# Design review: an antibody Fv against a bacterial SCP2 domain-containing protein

The starting design was an antibody Fv of 238 residues, set against a largely helical face of a bacterial SCP2 domain-containing protein. All structures and binding outcomes here came from a structure prediction model, and none was measured in an assay.

Target sequence: MKFTFLLFILYLKLKKASKKNPEFQEYIKKEKTKVLIKTADGKRGRMFIFDNGKFSSVPGGDQKEFDVALVWKDADTAFKVMASEDLNESMEASYDGRVVFEGDTLQALWFTGATTFITGKK

Starting design: VH: QVQLVQSGAEVKKPGASVKVSCKASGYTFNYYQIHWVRQAPGQGLEWMGTIFPLFDKPNYAQKFQGRVSMTRDTSTSTVYMELSSLRYEDTAVYYCAREYYDLSKKRFRLNYAALDYWGQGTLVTVSS VL: QSVLTQPASVSGSPGQSITISCTGTSSFDEDKFRVSWYQQHPGKAPKLMIYEVNKRPSGVSSRFSGSKSGNTASLTISGLQAEDEADYYCFSYGSGGKYVFGGGTKLTVL

Backbone model:
């Protein structure tokens, strides 16, 4: 419940930035990638789709056509780390395996960079 | 051919600031953390902080919090370390170093603490 | 909180093996404790010898090896040679985006 809602809020914030933030528009302008954030059991997740400046999103964790997936151990873990909005906590989760990547890890880093436009400047 | 090239030696007075540059080449600059490490004469290595260029995210050792600033310029693949309110004990060689990690693995790992390429060092002398 | 403790000096004769220890404080999680090791000759930048406890970068002699037990990591140099005389540092990630060096160990080859 909390994780699914957090992903929806993330989608809304990225959609707003894609329409109203010129720096974000430039960041996504030439990128073509499908980023799936999901739980390991596949029951919860959301796809974030970037297509040369166009942004869209599809709910659901059981999706196959992604360039990279961020696979969280479980929803509670994902919510705690992502809701912290602390990059160091996210890096520690990757280091210890609470999140693992499937696919193109560079696109996962690129997507993490995209989210910094909406988490506030540190 | 990964390479880190630092700016030249500096002589500063107490109370001044110094800004050391580190230009990276031979790899994708944004995706690797750069560390700043100093060494006072006859002393050990001291970690000062990091900057992750992709995120523009610095982390500083507590000792330097409030006196140090680490920044980057992605267009020139250069990182900067600025140390203010210089004291005599800030006399040291200042190094930049790149942190290695393997982006090809399924389990993404940062914080390997593996500094695989180092700059040549920049001597900063604080003298009246 | 995060501290790495090394002996100040160690010594050995040519051809012997020596071990340098690096012990982390209890703030380190034993299962996640990882170190890298650096060799530094006078006037030179440090050189990465070992990372992730026991991995050697390309070009580093197999005489250098690493291990750990709990929160203590060890660098072992076998077949000691004169050029091994240098300072050696361990280095680790702590937490919160922060890292720490050990105090360093001077290796003397007698």
């Amino acid at each position: 419940m909390k994780f699914t809602f957090l992903l929806f809020i993330l989608y809304l914030k990225l959609k707003k930035a894609s329409k109203k933030n010129p720096e974000f528009q430039e960041y996504i302008k030439k990128e073509k990638t499908k980023v799936l954030i999901k739980t390991a059991d596949g029951k919860r997740g959301r796809m974030f789709i970037f297509d040369n400046g166009k942004f869209s999103s599809v709910p659901g964790g059981d999706q196959k056509e992604f360039d990279v997936a961020l696979v969280w151990k479980d929803a509670d873990t994902a919510f705690k780390v992502m809701a912290s909005e602390d990059l160091n906590e996210s890096m520690e989760a990757s280091y210890d395996g609470r999140v693992v990547f499937e696919g193109d890890t560079l696109q996962a880093l690129w997507f993490t960079g995209a989210t910094t436009f909406i988490t506030g400047k540190k | 051919q990964v390479q880190l090239v630092q700016s030249g030696a500096e002589v500063k007075k107490p109370g001044a600031s110094v800004k050391v540059s580190c230009k990276a080449s031979g790899y994708t600059f944004n995706y690797y953390q750069i560390h700043w490490v100093r060494q006072a004469p006859g002393q050990g290595l001291e970690w000062m902080g990091t900057i992750f260029p992709l995120f523009d995210k610095p982390n500083y050792a507590q000792k330097f919090q409030g006196r140090v600033s680490m920044t980057r310029d992605t267009s020139t693949s250069t990182v900067y370390m600025e140390l203010s309110s210089l004291r005599y004990e800030d006399t040291a060689v200042y190094y930049c170093a790149r942190e290695y990690y393997d982006l090809s693995k399924k389990r993404f790992r940062l914080n390997y603490a593996a500094l695989d390429y180092w700059g040549q060092g920049t001597l900063v002398t604080v003298s009246s | 909180q995060s501290v790495l403790t090394q002996p100040a000096s160690v010594s050995g004769s040519p051809g012997q093996s020596i071990t340098i220890s690096c012990t982390g404080t209890s703030s380190f999680d034993e299962d996640k404790f990882r170190v890298s090791w650096y060799q530094q000759h006078p006037g030179k930048a440090p050189k990465l010898m070992i990372y992730e406890v026991n991995k050697r970068p390309s070009g580093v002699s197999s005489r250098f090896s690493g291990s750990k037990s709990g929160n203590t990591a060890s660098l072992t140099i076998s077949g000691l040679q004169a050029e091994d005389e240098a300072d050696y540092y361990c280095f680790s990630y702590g937490s919160g985006g922060k890292y720490v060096f050990g105090g360093g160990t001077k290796l003397t080859v007698l």

HC and LC mark the binder's heavy and light chains, each numbered sequentially rather than by an antibody scheme.

HC Tyr31 in CDR-H1 lay against target Leu106 and Leu109. In CDR-H2, HC Phe52, Leu54, Phe55 and Lys57 covered a mostly nonpolar patch formed by target Leu87, Met91, Leu109, Thr112 and Gly113, while HC Asn59 hydrogen-bonded to target Asn88. CDR-H3 reached target Tyr95, the strand from Val100 to Glu102, and the helix beginning at Thr105. LC Lys32 formed a salt bridge with target Asp96, and LC Tyr93 and Gly96 hydrogen-bonded to target Glu92.

Each step was compared with its parent, the best design up to that point.

## Step 1: HC Tyr31 to Phe and LC Arg34 to Leu

The pair was inferior by the score, and the starting design remained the parent. HC Phe31 kept the tyrosine's contacts with target Leu106 and Leu109. In CDR-L1, LC Leu34 only grazed target Tyr95, as the arginine had. The backbone hydrogen bond from LC Gly96 to target Glu92 disappeared, which may have mattered, but this step alone could not assign the loss to either mutation.

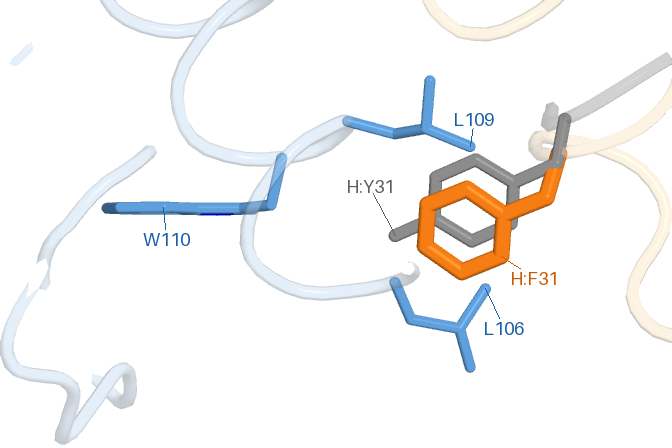
HC Tyr31 to Phe near target Leu106, Leu109 and Trp110, with the old side chain gray, the new one orange and target residues blue. In every panel, a dashed line is a polar contact in that particular model; a bond that most other predictions lack is treated as absent in the text.

## Step 2: LC Gly97 to Asp

By the score, this mutation was inferior and was dropped. The CDR-L3 glycine had made only marginal contact with target Asn88. Aspartate hydrogen-bonded to that residue but brought a negative charge close to target Glu92. The bonds from HC Asn59 to target Asn88 and from LC Tyr93 to target Glu92 were lost, as was HC Tyr31's contact with target Leu109. Repulsion and disturbed neighbors probably outweighed the new bond.

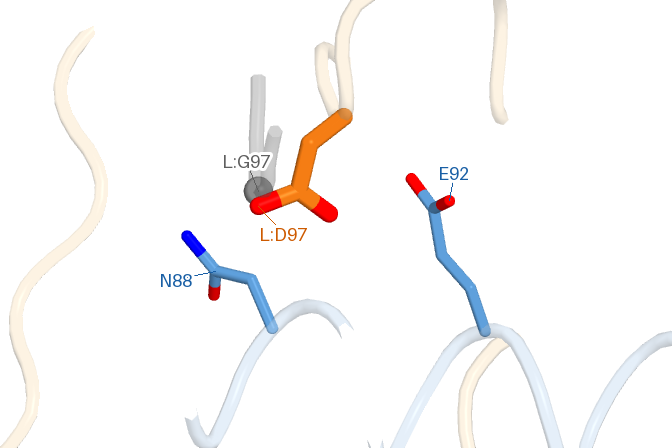
LC Gly97 to Asp, with target Asn88 and Glu92.

## Step 3: HC Tyr31 to Phe

This variant was about level with the parent by the score and was not kept. The ring still met target Leu106 and Leu109 and now reached Trp110. HC Arg107 gained a salt bridge to target Glu102, while HC Arg109 left target Tyr95. The hydroxyl appeared dispensable, suggesting that the loss in step 1 came from LC Arg34 to Leu, alone or in combination.

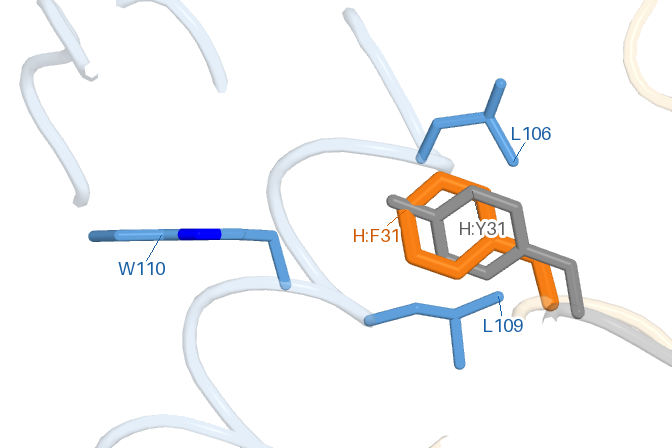
HC Tyr31 to Phe, with target Leu106, Leu109 and Trp110.

## Step 4: LC Tyr93 to Val

Valine was inferior by the score, so the parent stood. The CDR-L3 tyrosine had both rested against target Glu92 and hydrogen-bonded to it. Valine, short and without a side-chain donor, made no lasting target contact. CDR-H3 picked up contacts, but HC Phe52 lost target Met91, and the hydrogen bonds of HC Asn59 and LC Lys32 broke. The tyrosine seemed to steady the interface around it.

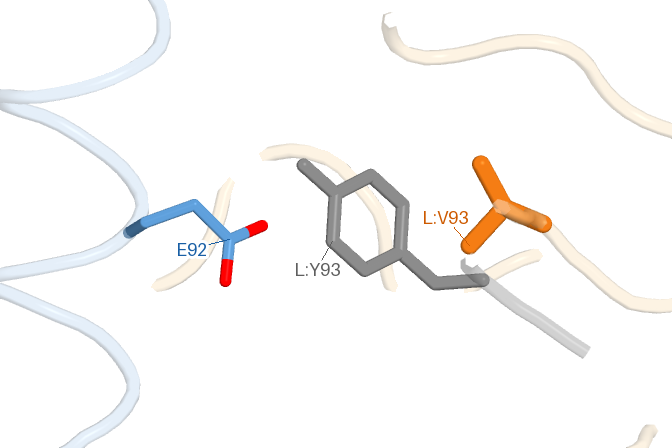
LC Tyr93 to Val, with target Glu92.

## Step 5: HC Tyr31 to Val and HC Lys57 to Leu

The score left this pair roughly tied with the parent, and neither mutation was carried forward. HC Val31 still touched target Leu106 and Leu109, and HC Leu57 took over the lysine's contact with target Leu87. Salt bridges appeared from HC Asp56 to target Lys121 and from HC Arg107 to target Glu102, while HC Arg109 lost target Tyr95. Aliphatic side chains seemed adequate at both sites, although opposing effects could have cancelled.

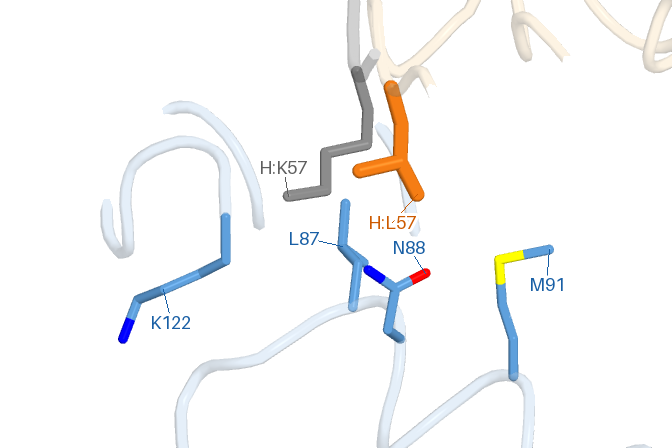
HC Lys57 to Leu, with target Leu87, Asn88, Met91 and Lys122.

## Step 6: HC Phe108 to Ile and LC Tyr93 to Asn

This combination was far inferior by the score and was discarded. In CDR-H3, HC Ile108 kept the contacts with target Phe101 and Thr105, added Leu109, and made backbone hydrogen bonds to target Ser94 and Tyr95. LC Asn93, however, lost hold of target Glu92. HC Asn59's bond to target Asn88 also went, along with LC Lys32's bond to target Tyr95 and its packing against Asp96. The resemblance to step 4 implicated the missing tyrosine, but the isoleucine's share could not be separated.

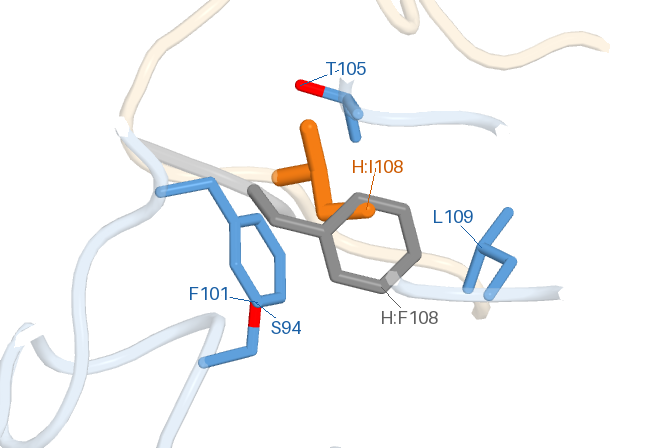
HC Phe108 to Ile, with target Ser94, Phe101, Thr105 and Leu109.

## Step 7: HC Tyr31 to Trp

Tryptophan proved inferior by the score and was not retained. It kept target Leu106 and Leu109 and added Trp110, just as phenylalanine had without penalty. The contacts therefore did not explain the decline, though the larger ring may have fitted less comfortably.

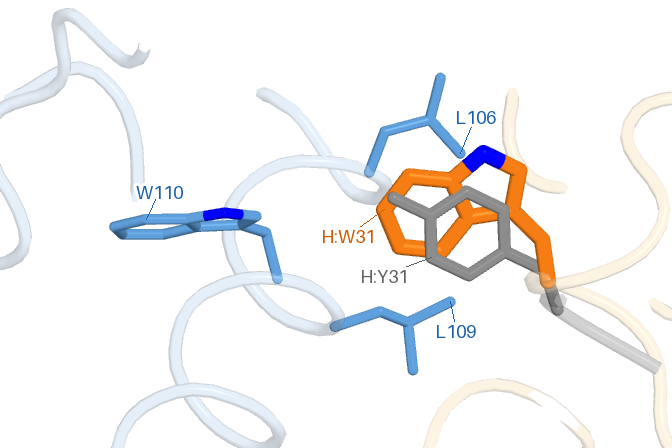
HC Tyr31 to Trp, with target Leu106, Leu109 and Trp110.

## Step 8: HC Leu103 to Gln

The glutamine variant was superior by the score and became the parent. The CDR-H3 leucine had touched target Thr105, Leu106 and Leu109, with a backbone hydrogen bond to Thr105. Glutamine kept only the packing against Thr105. Elsewhere, HC Arg107 gained target Val71 and a salt bridge to Glu102, and HC Tyr31 reached target Trp110, while HC Arg109 and LC Lys32 lost contacts with target Tyr95. A polar residue less drawn to the target's leucines may have let the loop settle along the strand.

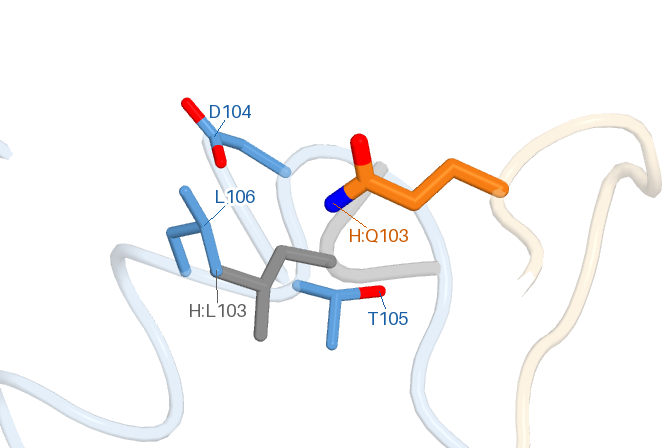
HC Leu103 to Gln, with the old binder laid onto the new pose, beside target Asp104, Thr105 and Leu106.

## Step 9: HC Lys57 to Glu

Reversing this charge was inferior by the score, and the step 8 design stayed the parent. Glutamate touched target Leu87 as lysine had, so the contacts offered no clear cause. Since leucine had been tolerated in step 5, an unwelcome negative charge seemed likelier than a need for a positive one.

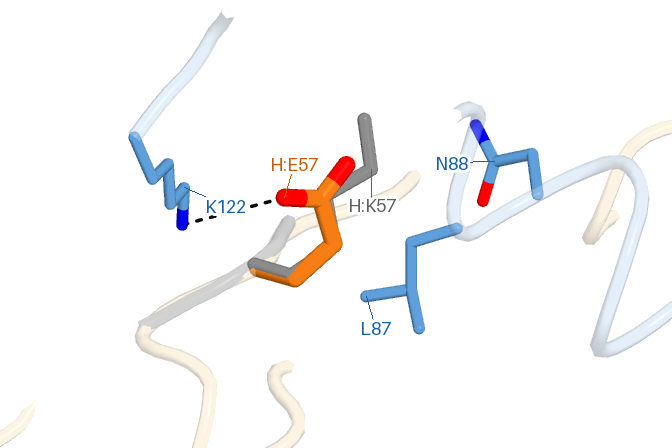
HC Lys57 to Glu, with target Leu87, Asn88 and Lys122.

## Step 10: HC Phe108 to Gln

By the score, this mutation was superior, and it joined HC Gln103 in the new parent. The ring's packing against target Phe101 and Thr105 vanished, but the backbone hydrogen bond to Phe101 remained. HC Tyr101 came into contact with target Thr105 and Leu106, while HC Gln103 left Thr105 and HC Lys106 left target Glu102. Position 108 apparently served through its main chain, and removing the ring may have given the loop room to repack.

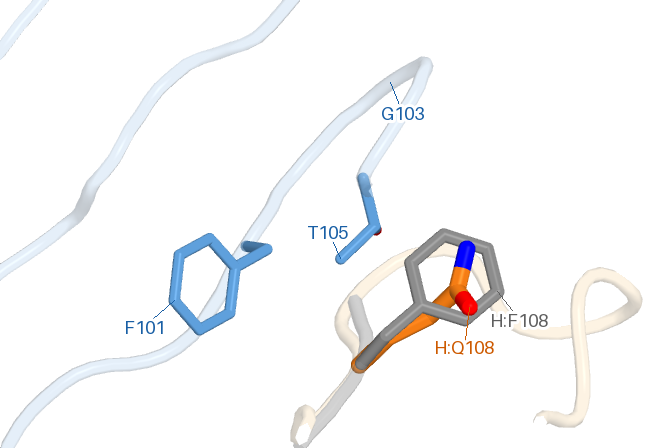
HC Phe108 to Gln, with target Phe101, Gly103 and Thr105.

## Step 11: HC Asn111 to Phe and LC Pro57 to Leu

Together these were superior by the score, and both passed into the next parent. The CDR-H3 asparagine had touched only target Tyr95. Phenylalanine spanned target Met91, Tyr95 and Leu109, a hydrophobic cluster well suited to an aromatic ring. LC position 57, in CDR-L2, had no stable target contact before or after. HC Asp102 gained a backbone hydrogen bond to target Thr105, HC Tyr101 left target Thr105 and Leu106, and HC Arg107 neared the like-charged target Lys38. The new ring was a plausible source of the gain, but neither mutation was tested alone.

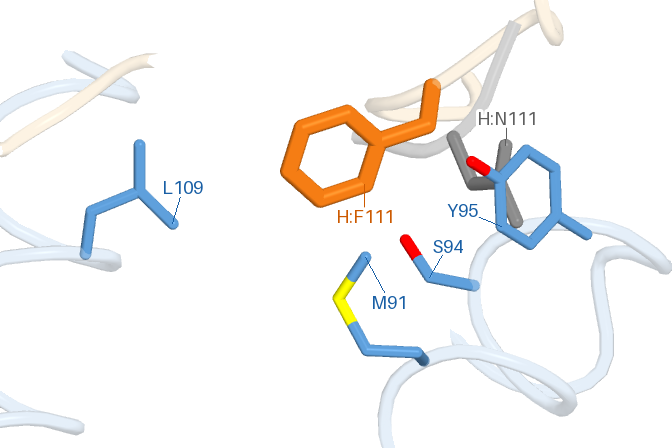
HC Asn111 to Phe, with target Met91, Ser94, Tyr95 and Leu109.

## Step 12: HC Lys105 to Arg

Arginine was about even with the parent by the score and was not adopted. Both residues lay against target Gly103 and bonded to it backbone to backbone, and arginine also touched target Asp104. This CDR-H3 contact probably depended little on which basic side chain was present.

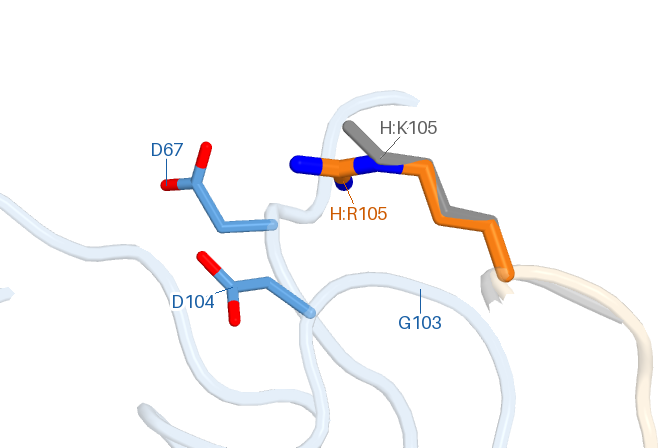
HC Lys105 to Arg, with target Asp67, Gly103 and Asp104.

## Step 13: HC Leu54 to Pro

Proline was far inferior by the score, leaving the parent unchanged. It still touched target Leu109, but HC Tyr31 lost target Leu109 and Trp110, and HC Phe52 lost target Met91. New CDR-H3 contacts with target Thr105 and Ser94 did not compensate. Proline restricts the backbone and lacks an amide hydrogen, so it may have reshaped CDR-H2 and displaced the neighboring rings.

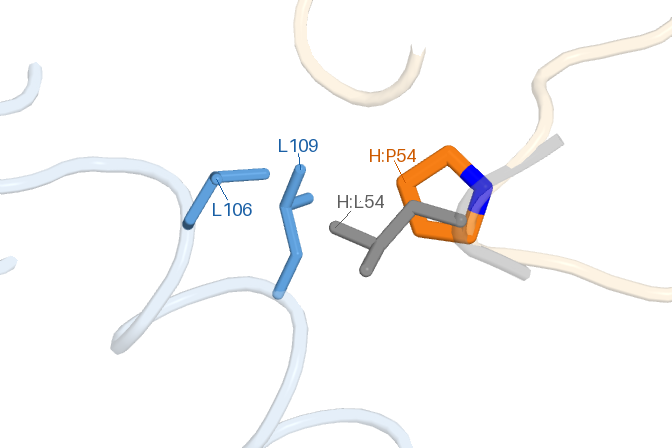
HC Leu54 to Pro, with the old binder laid onto the new pose, beside target Leu106 and Leu109.

## Step 14: HC Phe52 to Trp

The score was essentially unchanged, and the parent was retained. Phenylalanine had touched target Met91, whereas tryptophan also reached target Leu87 and Leu109. Other binder residues already covered both leucines, which may explain why the extra bulk added nothing evident.

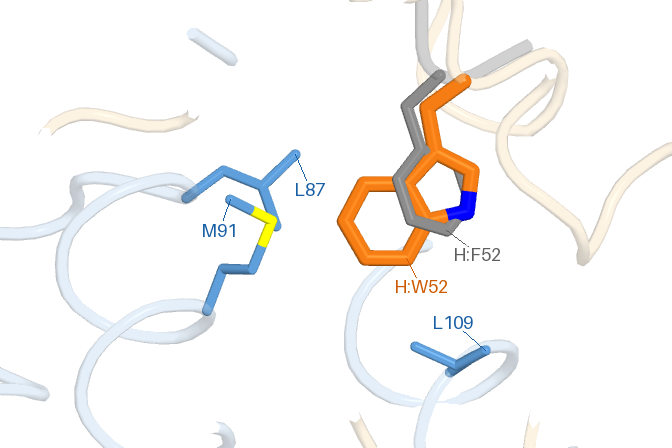
HC Phe52 to Trp, with target Leu87, Met91 and Leu109.

## The final design

The best design came from step 11 and carried HC Leu103 to Gln, HC Phe108 to Gln, HC Asn111 to Phe and LC Pro57 to Leu. It was far superior to the start by the score, and its interface was predicted with confidence.

Final design: VH: QVQLVQSGAEVKKPGASVKVSCKASGYTFNYYQIHWVRQAPGQGLEWMGTIFPLFDKPNYAQKFQGRVSMTRDTSTSTVYMELSSLRYEDTAVYYCAREYYDQSKKRQRLFYAALDYWGQGTLVTVSS VL: QSVLTQPASVSGSPGQSITISCTGTSSFDEDKFRVSWYQQHPGKAPKLMIYEVNKRLSGVSSRFSGSKSGNTASLTISGLQAEDEADYYCFSYGSGGKYVFGGGTKLTVL

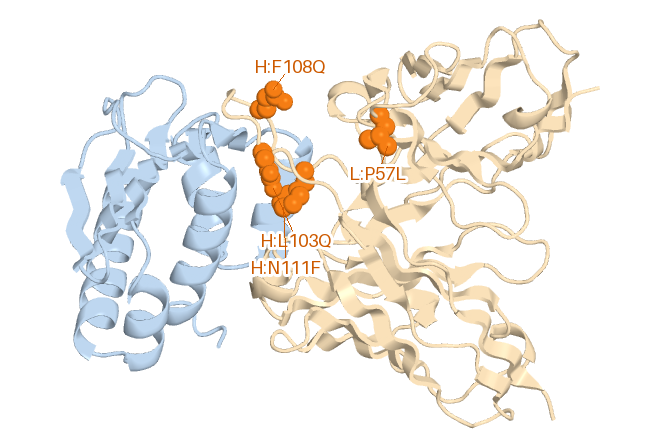
The whole final complex, with the target pale blue, the binder pale orange and side chains that differ from the start as orange spheres.

## What this target wants from a binder

The predictions favored hydrophobic cover over target Leu87, Met91, Tyr95, Leu106 and Leu109. HC Tyr31, Phe52, Leu54 and Phe55 supplied it, together with HC Leu110 and Phe111 in CDR-H3. Larger rings brought no benefit: tryptophan was neutral at HC 52 and unfavorable at HC 31.

Toward the target's Val100 to Thr105 stretch, the predictions preferred glutamine to the original hydrophobic residues at HC 103 and 108. There the final loop used backbone hydrogen bonds from HC Asp102, Lys105 and Gln108, plus a salt bridge from HC Arg107 to target Glu102.

Around target Asn88, Glu92, Tyr95 and Asp96, the favored design had complementary polar partners. LC Tyr93 at target Glu92 had the clearest support, accompanied by HC Asn59 at target Asn88, HC Glu99 and LC Tyr99 at target Tyr95, and LC Lys32 at target Asp96.

The predictions argued against shortening LC Tyr93, placing acidic residues at LC 97 or HC 57, putting proline at HC 54 and, less certainly, replacing LC Arg34 with leucine.